# A nanobody against the strand and helices of RelE

The surface covered by this nanobody lay on the addiction module toxin RelE from Bacteroidota. It comprised a strand near the target's N-terminus, the neighbouring helices and a short stretch of the C-terminal tail.

Target sequence: MSYNVFVVPQFKKELKKLAKKYPSIKDDFTAFIKTIELNPKQGISLGNNCYKVRIAIQSKGKGKRGGARIITHFLVDKATVFLLSIYDKSSKNNLSKQELIELLKDIPD

Starting nanobody: QVQLQESGGGLVQAGGSLRLSCAASGNSEYLFEMGWYRQAPGKEREFVAAINRNGSTIYADSVKGRFTISRDNAKNTVYLQMNSLKPEDTAVYYCASDAGFYWGQGTQVTVSS

Here is the predicted structure of the unmutated complex.
Amino acid sequence: MSYNVFVVPQFKKELKKLAKKYPSIKDDFTAFIKTIELNPKQGISLGNNCYKVRIAIQSKGKGKRGGARIITHFLVDKATVFLLSIYDKSSKNNLSKQELIELLKDIPD
Amino acid sequence: QVQLQESGGGLVQAGGSLRLSCAASGNSEYLFEMGWYRQAPGKEREFVAAINRNGSTIYADSVKGRFTISRDNAKNTVYLQMNSLKPEDTAVYYCASDAGFYWGQGTQVTVSS
């Protein structure tokens, strides 16, 4: 059984920026989608059924530690994962709890 | 790699219906999500509806109950059935897939009062 994956508009905008900067992003993201469809709870828990997942950006050449961060939200009752935000580690270190709460507002009901 | 072709837009009176289609071609064997966005003049592009490869759907609040997204896997085509149309639904409607890596050219929907 694979889990449903959706992205929110904020995520699309951020992904577009990364795709302009890093040629491998589409392939890196596609590989990530295949993993999150099978394991929606991967990464470090941030509370509120949210997780932070590290992914490598192949064209950046820095491994997962130097790659991107994806913020996810898992809706257990609907077997669904929303992708809320993606950012390069070099542009942002940590997400505050207030930022996380704001991201959750982007989820369609 | 993937081409999205919209069709079905047009002019319709308020209360009427339209059905939009989005056919995907090219290397389209793995698309985890397809959906519809719209942009009215002077406004930002906004989310309308999406369907994932498992058939699960989500809708914007403004269209919930009036619009239905569906998928025909044999034709690799996604549909948006728009019922009870209002003048505020007037916009260019865009098909998009896989987090916005692929976009169609847009189709105009105009709802007159």

Residues are numbered sequentially along each chain, not by an antibody scheme. All structures and binding effects here were predicted by a model, and experiments might show something different.

At the start, the nanobody's CDR2 lay along the strand at target N4 and F6, CDR1 reached from the strand to target I33 and E37, and CDR3 met target L15, K26 and F29. Each round mutated the incumbent, the best design so far, and was compared with it. Mutations always refer to the binder.

## The helical face and the edge of CDR2

In round 1, F32->L in CDR1 was predicted to destabilize the complex severely. The phenylalanine had rested against target V5, V7, F29 and I33, a hydrophobic patch spanning strand and helix. With leucine, no reliable binding pose emerged. Leucine is also nonpolar, so the size and flat shape of the ring probably mattered. The starting design remained the incumbent.

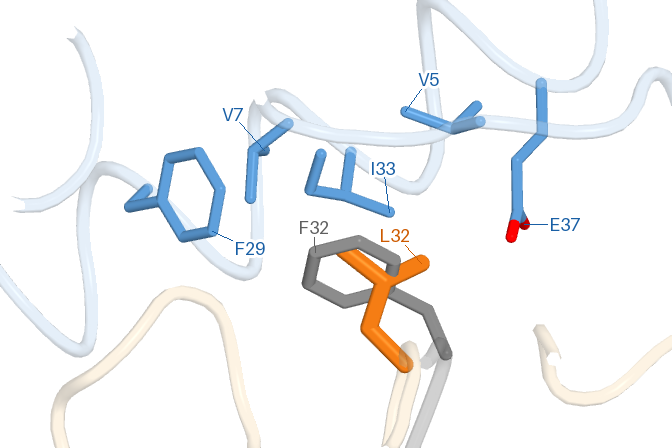
F32->L beside target V5, V7, F29 and I33, with the old side chain gray, the new one orange and target residues blue. In every panel, a dashed line is a polar contact in that particular model; the discussion ignores those that don't recur across predictions.

Round 2 tested Y59->F in CDR2, which was expected to leave affinity about the same. Tyrosine only grazed target P108, and phenylalanine grazed P108 and D109. Binder E33 gained a contact with target F6, but the missing hydroxyl seemed to matter little at this peripheral site. The mutation was not kept.

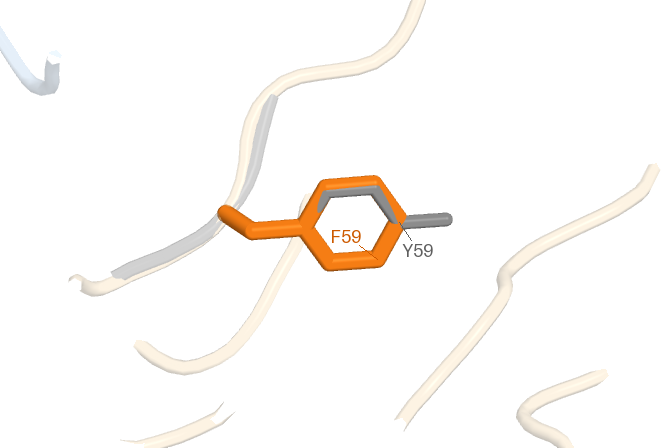
Y59->F, with no target residue close enough to be drawn.

The CDR3 mutation D98->G, in round 3, was expected to enhance affinity. Neither residue made steady contact with the target, so any effect was presumably indirect. Binder E29 gained packing and a salt bridge with target K34, and binder Y30 reached target K26. Meanwhile, binder F101 left target F29 and binder Y102 stopped packing against K26. Glycine's flexibility, or the removal of a charge, may have let the loops settle differently. This design became the incumbent.

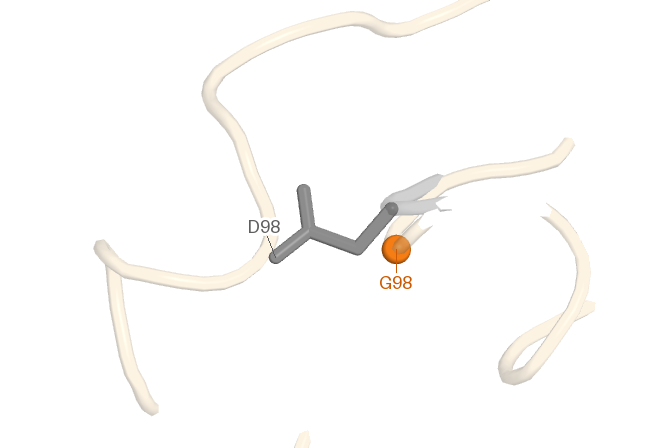
D98->G, with no target residue near enough to appear.

Round 4 introduced F32->N, and the complex was predicted to be less stable. Asparagine made a hydrogen bond to target E37 but gave up the hydrophobic patch. Other contacts went too, including the hydrogen bond from binder Y37 to target K12. The new polar contact apparently could not repay the loss of buried nonpolar surface, and F32 stayed.

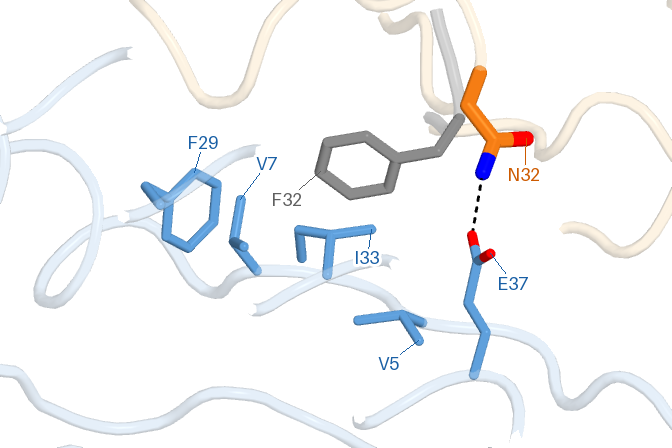
F32->N with target V5, V7, F29, I33 and E37.

With Y59->H in round 5, predicted affinity was essentially unchanged. Histidine, like tyrosine, only brushed target P108. The position thus tolerated both a more polar and a less polar ring, as often happens at the rim of an interface. The incumbent stood.

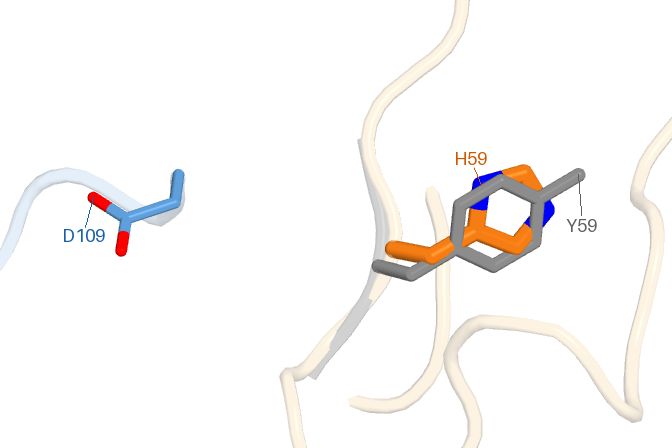
Y59->H near target D109.

## The CDR loops across strand and helices

Round 6 combined E33->Y in CDR1 with N54->Y in CDR2, and the pair was expected to reduce affinity sharply. Binder E33 had touched target F6, hydrogen-bonded to the backbone of V7 and formed a salt bridge with K12. Binder N54 had hydrogen-bonded to target N4 and the backbone of S2. The mutant could not be placed on the target with confidence. The bulky rings may have disrupted these polar contacts, but neither mutation could be blamed individually. Both were discarded.

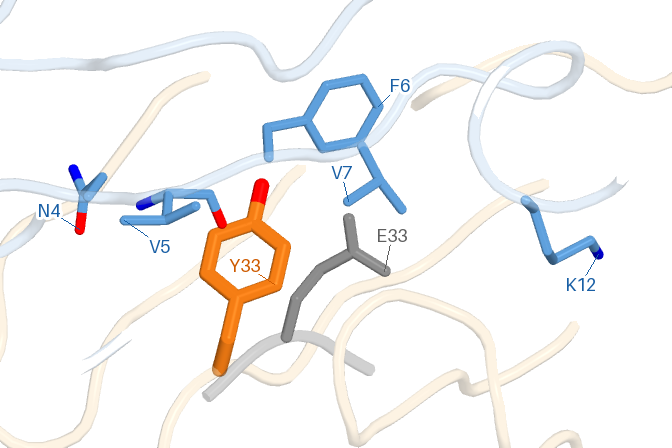
E33->Y with target N4, V5, F6, V7 and K12.

In round 7, a large destabilization of the complex was predicted for F101->K in CDR3. The ring had lain against target L15, A19 and K26, and the lysine variant yielded no dependable pose. Lysine probably replaced that nonpolar packing poorly, and it brought a positive charge to a lysine-rich surface. F101 was retained.

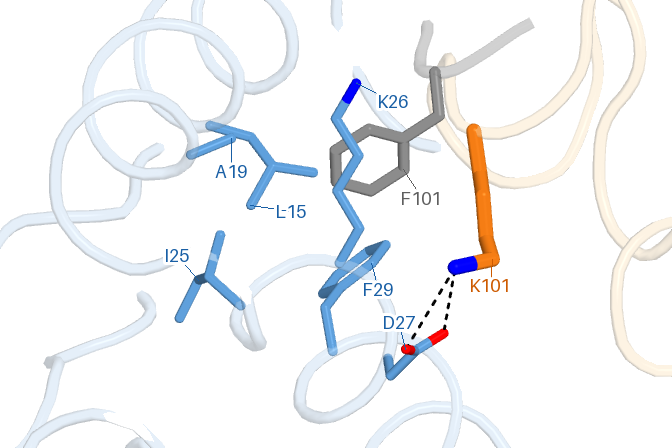
F101->K among target L15, A19, K26 and F29.

Round 8 paired Y30->F in CDR1 with I58->G in CDR2, which together were expected to reduce affinity greatly. Phenylalanine preserved the tyrosine's contact with target K26. Isoleucine, however, had packed against target F6, F82 and P108, whereas glycine barely reached that region. Binder E33 and N52 also lost their packing on F6, and binder F47 left P108. Removal of the isoleucine side chain was the likelier cause, although it was not tested alone. Neither mutation was kept.

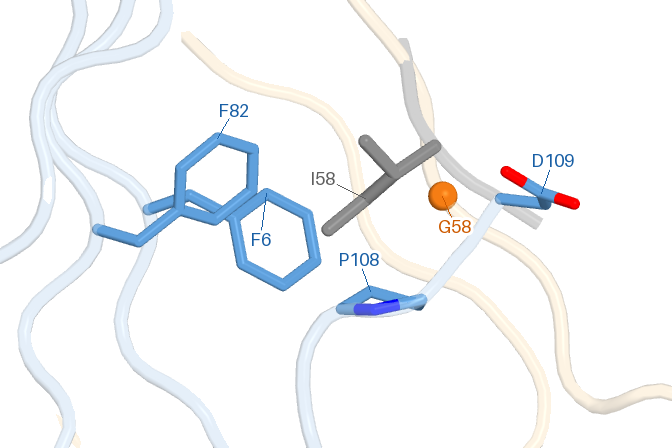
I58->G with target F6, F82, P108 and D109.

N52->T, made in CDR2 in round 9, was predicted to stabilize the complex. In the incumbent, asparagine packed against target N4 and F6. Threonine kept both contacts and added a hydrogen bond to N4, a bond the asparagine had made in the starting design but no longer did. The compact side chain plausibly suited a site with an amide next to an aromatic ring. The new incumbent carried D98->G and N52->T.

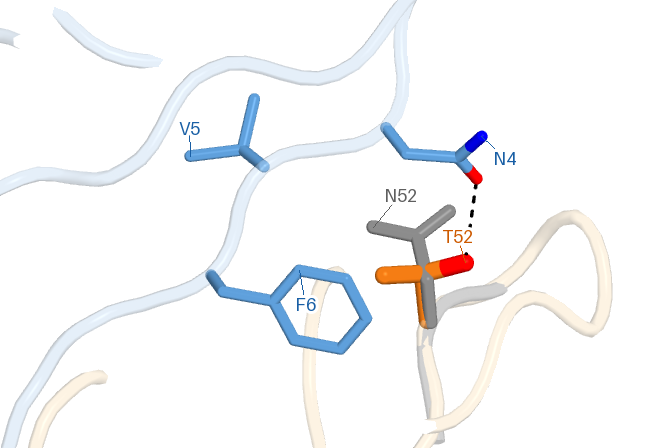
N52->T beside target N4, V5 and F6.

Round 10 tried F101->D, which was expected to reduce affinity. Aspartate abandoned target L15, A19 and K26 for packing and a salt bridge with K16. Binder Y30 gained a hydrogen bond to target D27, but binder A99 lost target V7 and F29, and binder Y37 lost its bond to K12. A negative charge seemed to suit this basic surface better than lysine had, yet neither replaced the ring. The mutation was rejected.

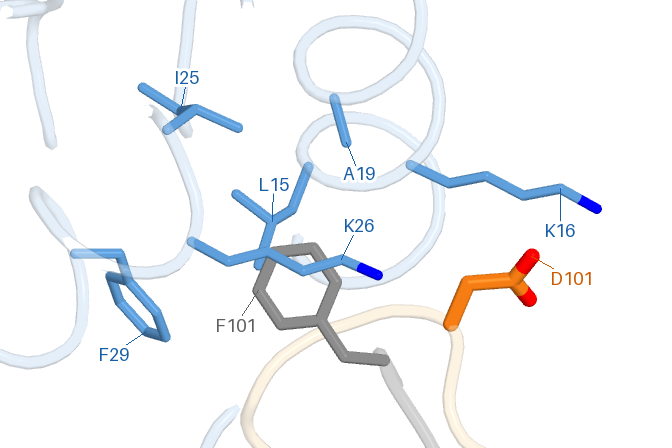
F101->D with target L15, K16, A19, K26 and F29.

## The target strand and its adjoining patch

In round 11, the CDR2 mutations S56->T and T57->E were jointly predicted to destabilize the complex. Serine had packed against target N4 and F6; threonine instead hydrogen-bonded to N4 and leaned on K78. At position 57, a glancing contact with target F6 became one with K78, without a salt bridge. Binder T52 lost F6, although binder F47 gained it. The loop may have shifted unfavorably along the strand, but the two mutations could not be separated, and both were dropped.

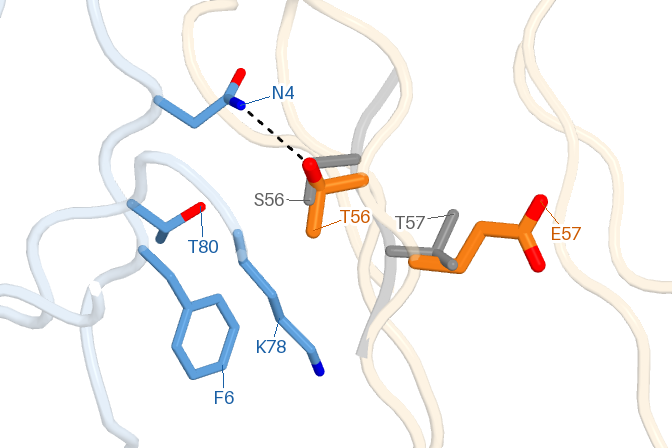
S56->T and T57->E with target N4, F6, K78 and T80.

For F32->S in round 12, a steep reduction in affinity was expected. Like asparagine, serine hydrogen-bonded to target E37 and left the patch of V5, V7, F29 and I33. A new hydrogen bond from binder Y30 to target D27 did not compensate. Leucine, asparagine and serine all fell short, suggesting that the patch needed a large aromatic group. The incumbent was unchanged.

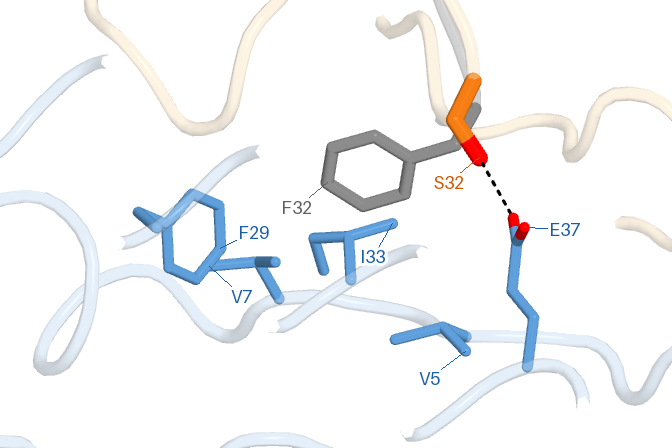
F32->S with target V5, V7, F29, I33 and E37.

Round 13 made S56->Q, with little predicted effect on the stability of the complex. Glutamine packed against target N4 and F6 just as serine had. There was evidently room for a longer polar side chain but no clear benefit from one, so serine stayed.

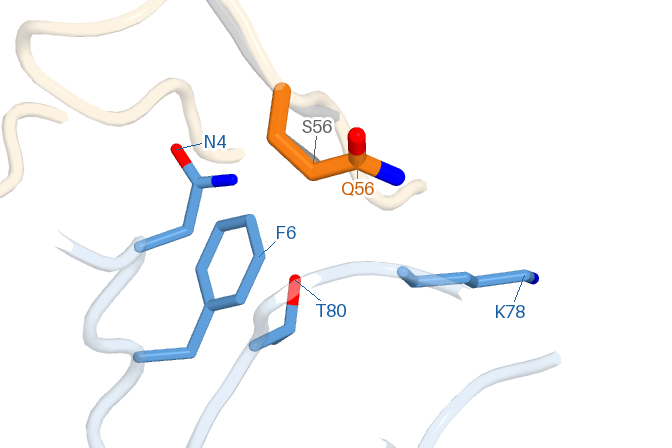
S56->Q near target N4, F6, K78 and T80.

Together, A50->T and S56->G in CDR2 were expected to enhance affinity in round 14. Threonine maintained alanine's contact with target F6, while glycine traded side-chain packing for a backbone hydrogen bond to target N4. Binder N54 gained packing on target S2 and a hydrogen bond to the backbone of Y3, and binder Y30 bonded to target D27. Against this, binder F32 lost target V5, and binder E33 lost its bonds to V7 and K12. Glycine may have let the loop sit closer to the strand, or threonine may have covered F6 better; the credit could not be divided. Both mutations entered the incumbent.

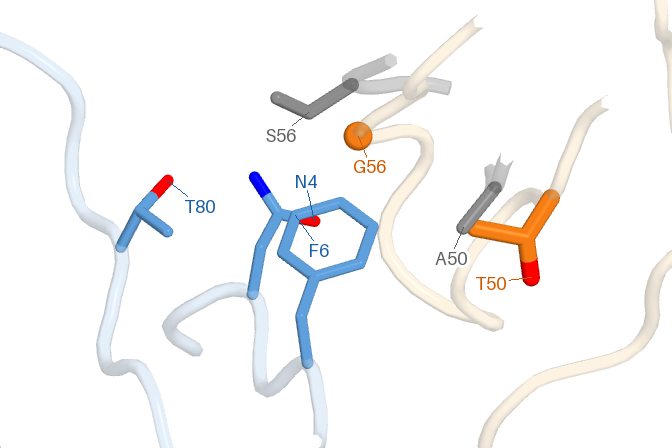
A50->T and S56->G with target N4, F6 and T80.

In round 15, T52->I was predicted to destabilize the complex markedly. Isoleucine packed against target N4, V5 and F6 but could not make threonine's hydrogen bond to N4. Binder G56 also lost its bond to N4, and binder N54 lost target S2 and E37, although binder E33 regained its salt bridge with K12. A larger, wholly nonpolar side chain probably disturbed the surrounding polar network. T52 was kept.

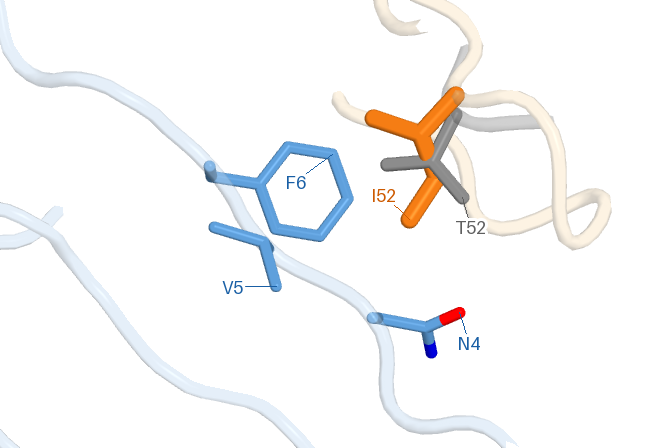
T52->I beside target N4, V5 and F6.

Round 16 combined T52->S with Y102->F in CDR3, leaving expected affinity roughly level. Serine preserved the hydrogen bond to target N4 and the packing on N4 and F6. Tyrosine had only skimmed target K26, and phenylalanine made no steady contact. The result suggested that a small hydroxyl-bearing residue sufficed at position 52, though offsetting effects could not be excluded. Neither mutation was adopted.

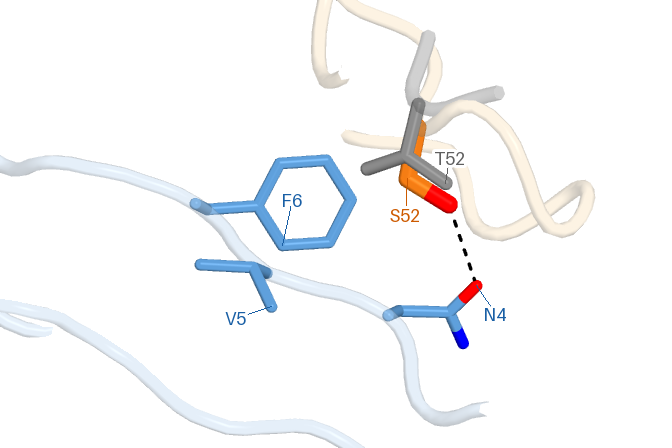
T52->S beside target N4, V5 and F6.

## The complete interface

The best design came from round 14 and carried A50->T, N52->T, S56->G and D98->G. It was expected to have far higher affinity than the starting nanobody, and its interface was predicted with confidence.

Final nanobody: QVQLQESGGGLVQAGGSLRLSCAASGNSEYLFEMGWYRQAPGKEREFVATITRNGGTIYADSVKGRFTISRDNAKNTVYLQMNSLKPEDTAVYYCASGAGFYWGQGTQVTVSS

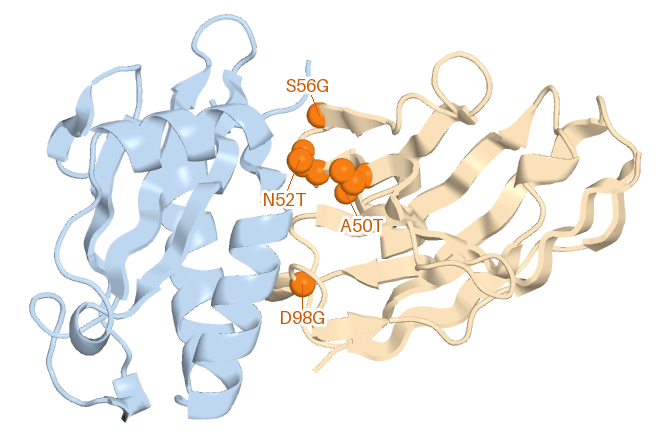
The final complex, with the target pale blue, the binder pale orange and side chains that differ from the start as orange spheres.

## What RelE wants from a binder

The predictions favored aromatic anchors on the helical face: binder F32 against target F29 and I33, and binder F101 against target L15, K16, A19 and K26. Binder I58 appeared to supply further hydrophobic support over target F6, F82 and P108, though that evidence came from a double mutant.

Along the strand, they favored small residues able to hydrogen-bond to target N4, with threonine or probably serine at binder position 52, and glycine at 56 together with threonine at 50. Glycine was also preferred to aspartate at 98, away from direct contact. Polar links completed the modelled interface: binder E29 to target K34, binder Y30 to target D27, binder Y37 to target K12, and binder R53 and N54 to target E37. Binder position 59 tolerated either alternative ring.

The predictions argued against shrinking the anchor at 32, putting a charge at 101, or placing isoleucine at 52. They also disfavored tyrosines at 33 and 54 together, and the pairing of T56 with E57. On this surface, a new hydrogen bond or salt bridge did not make up for a lost aromatic anchor.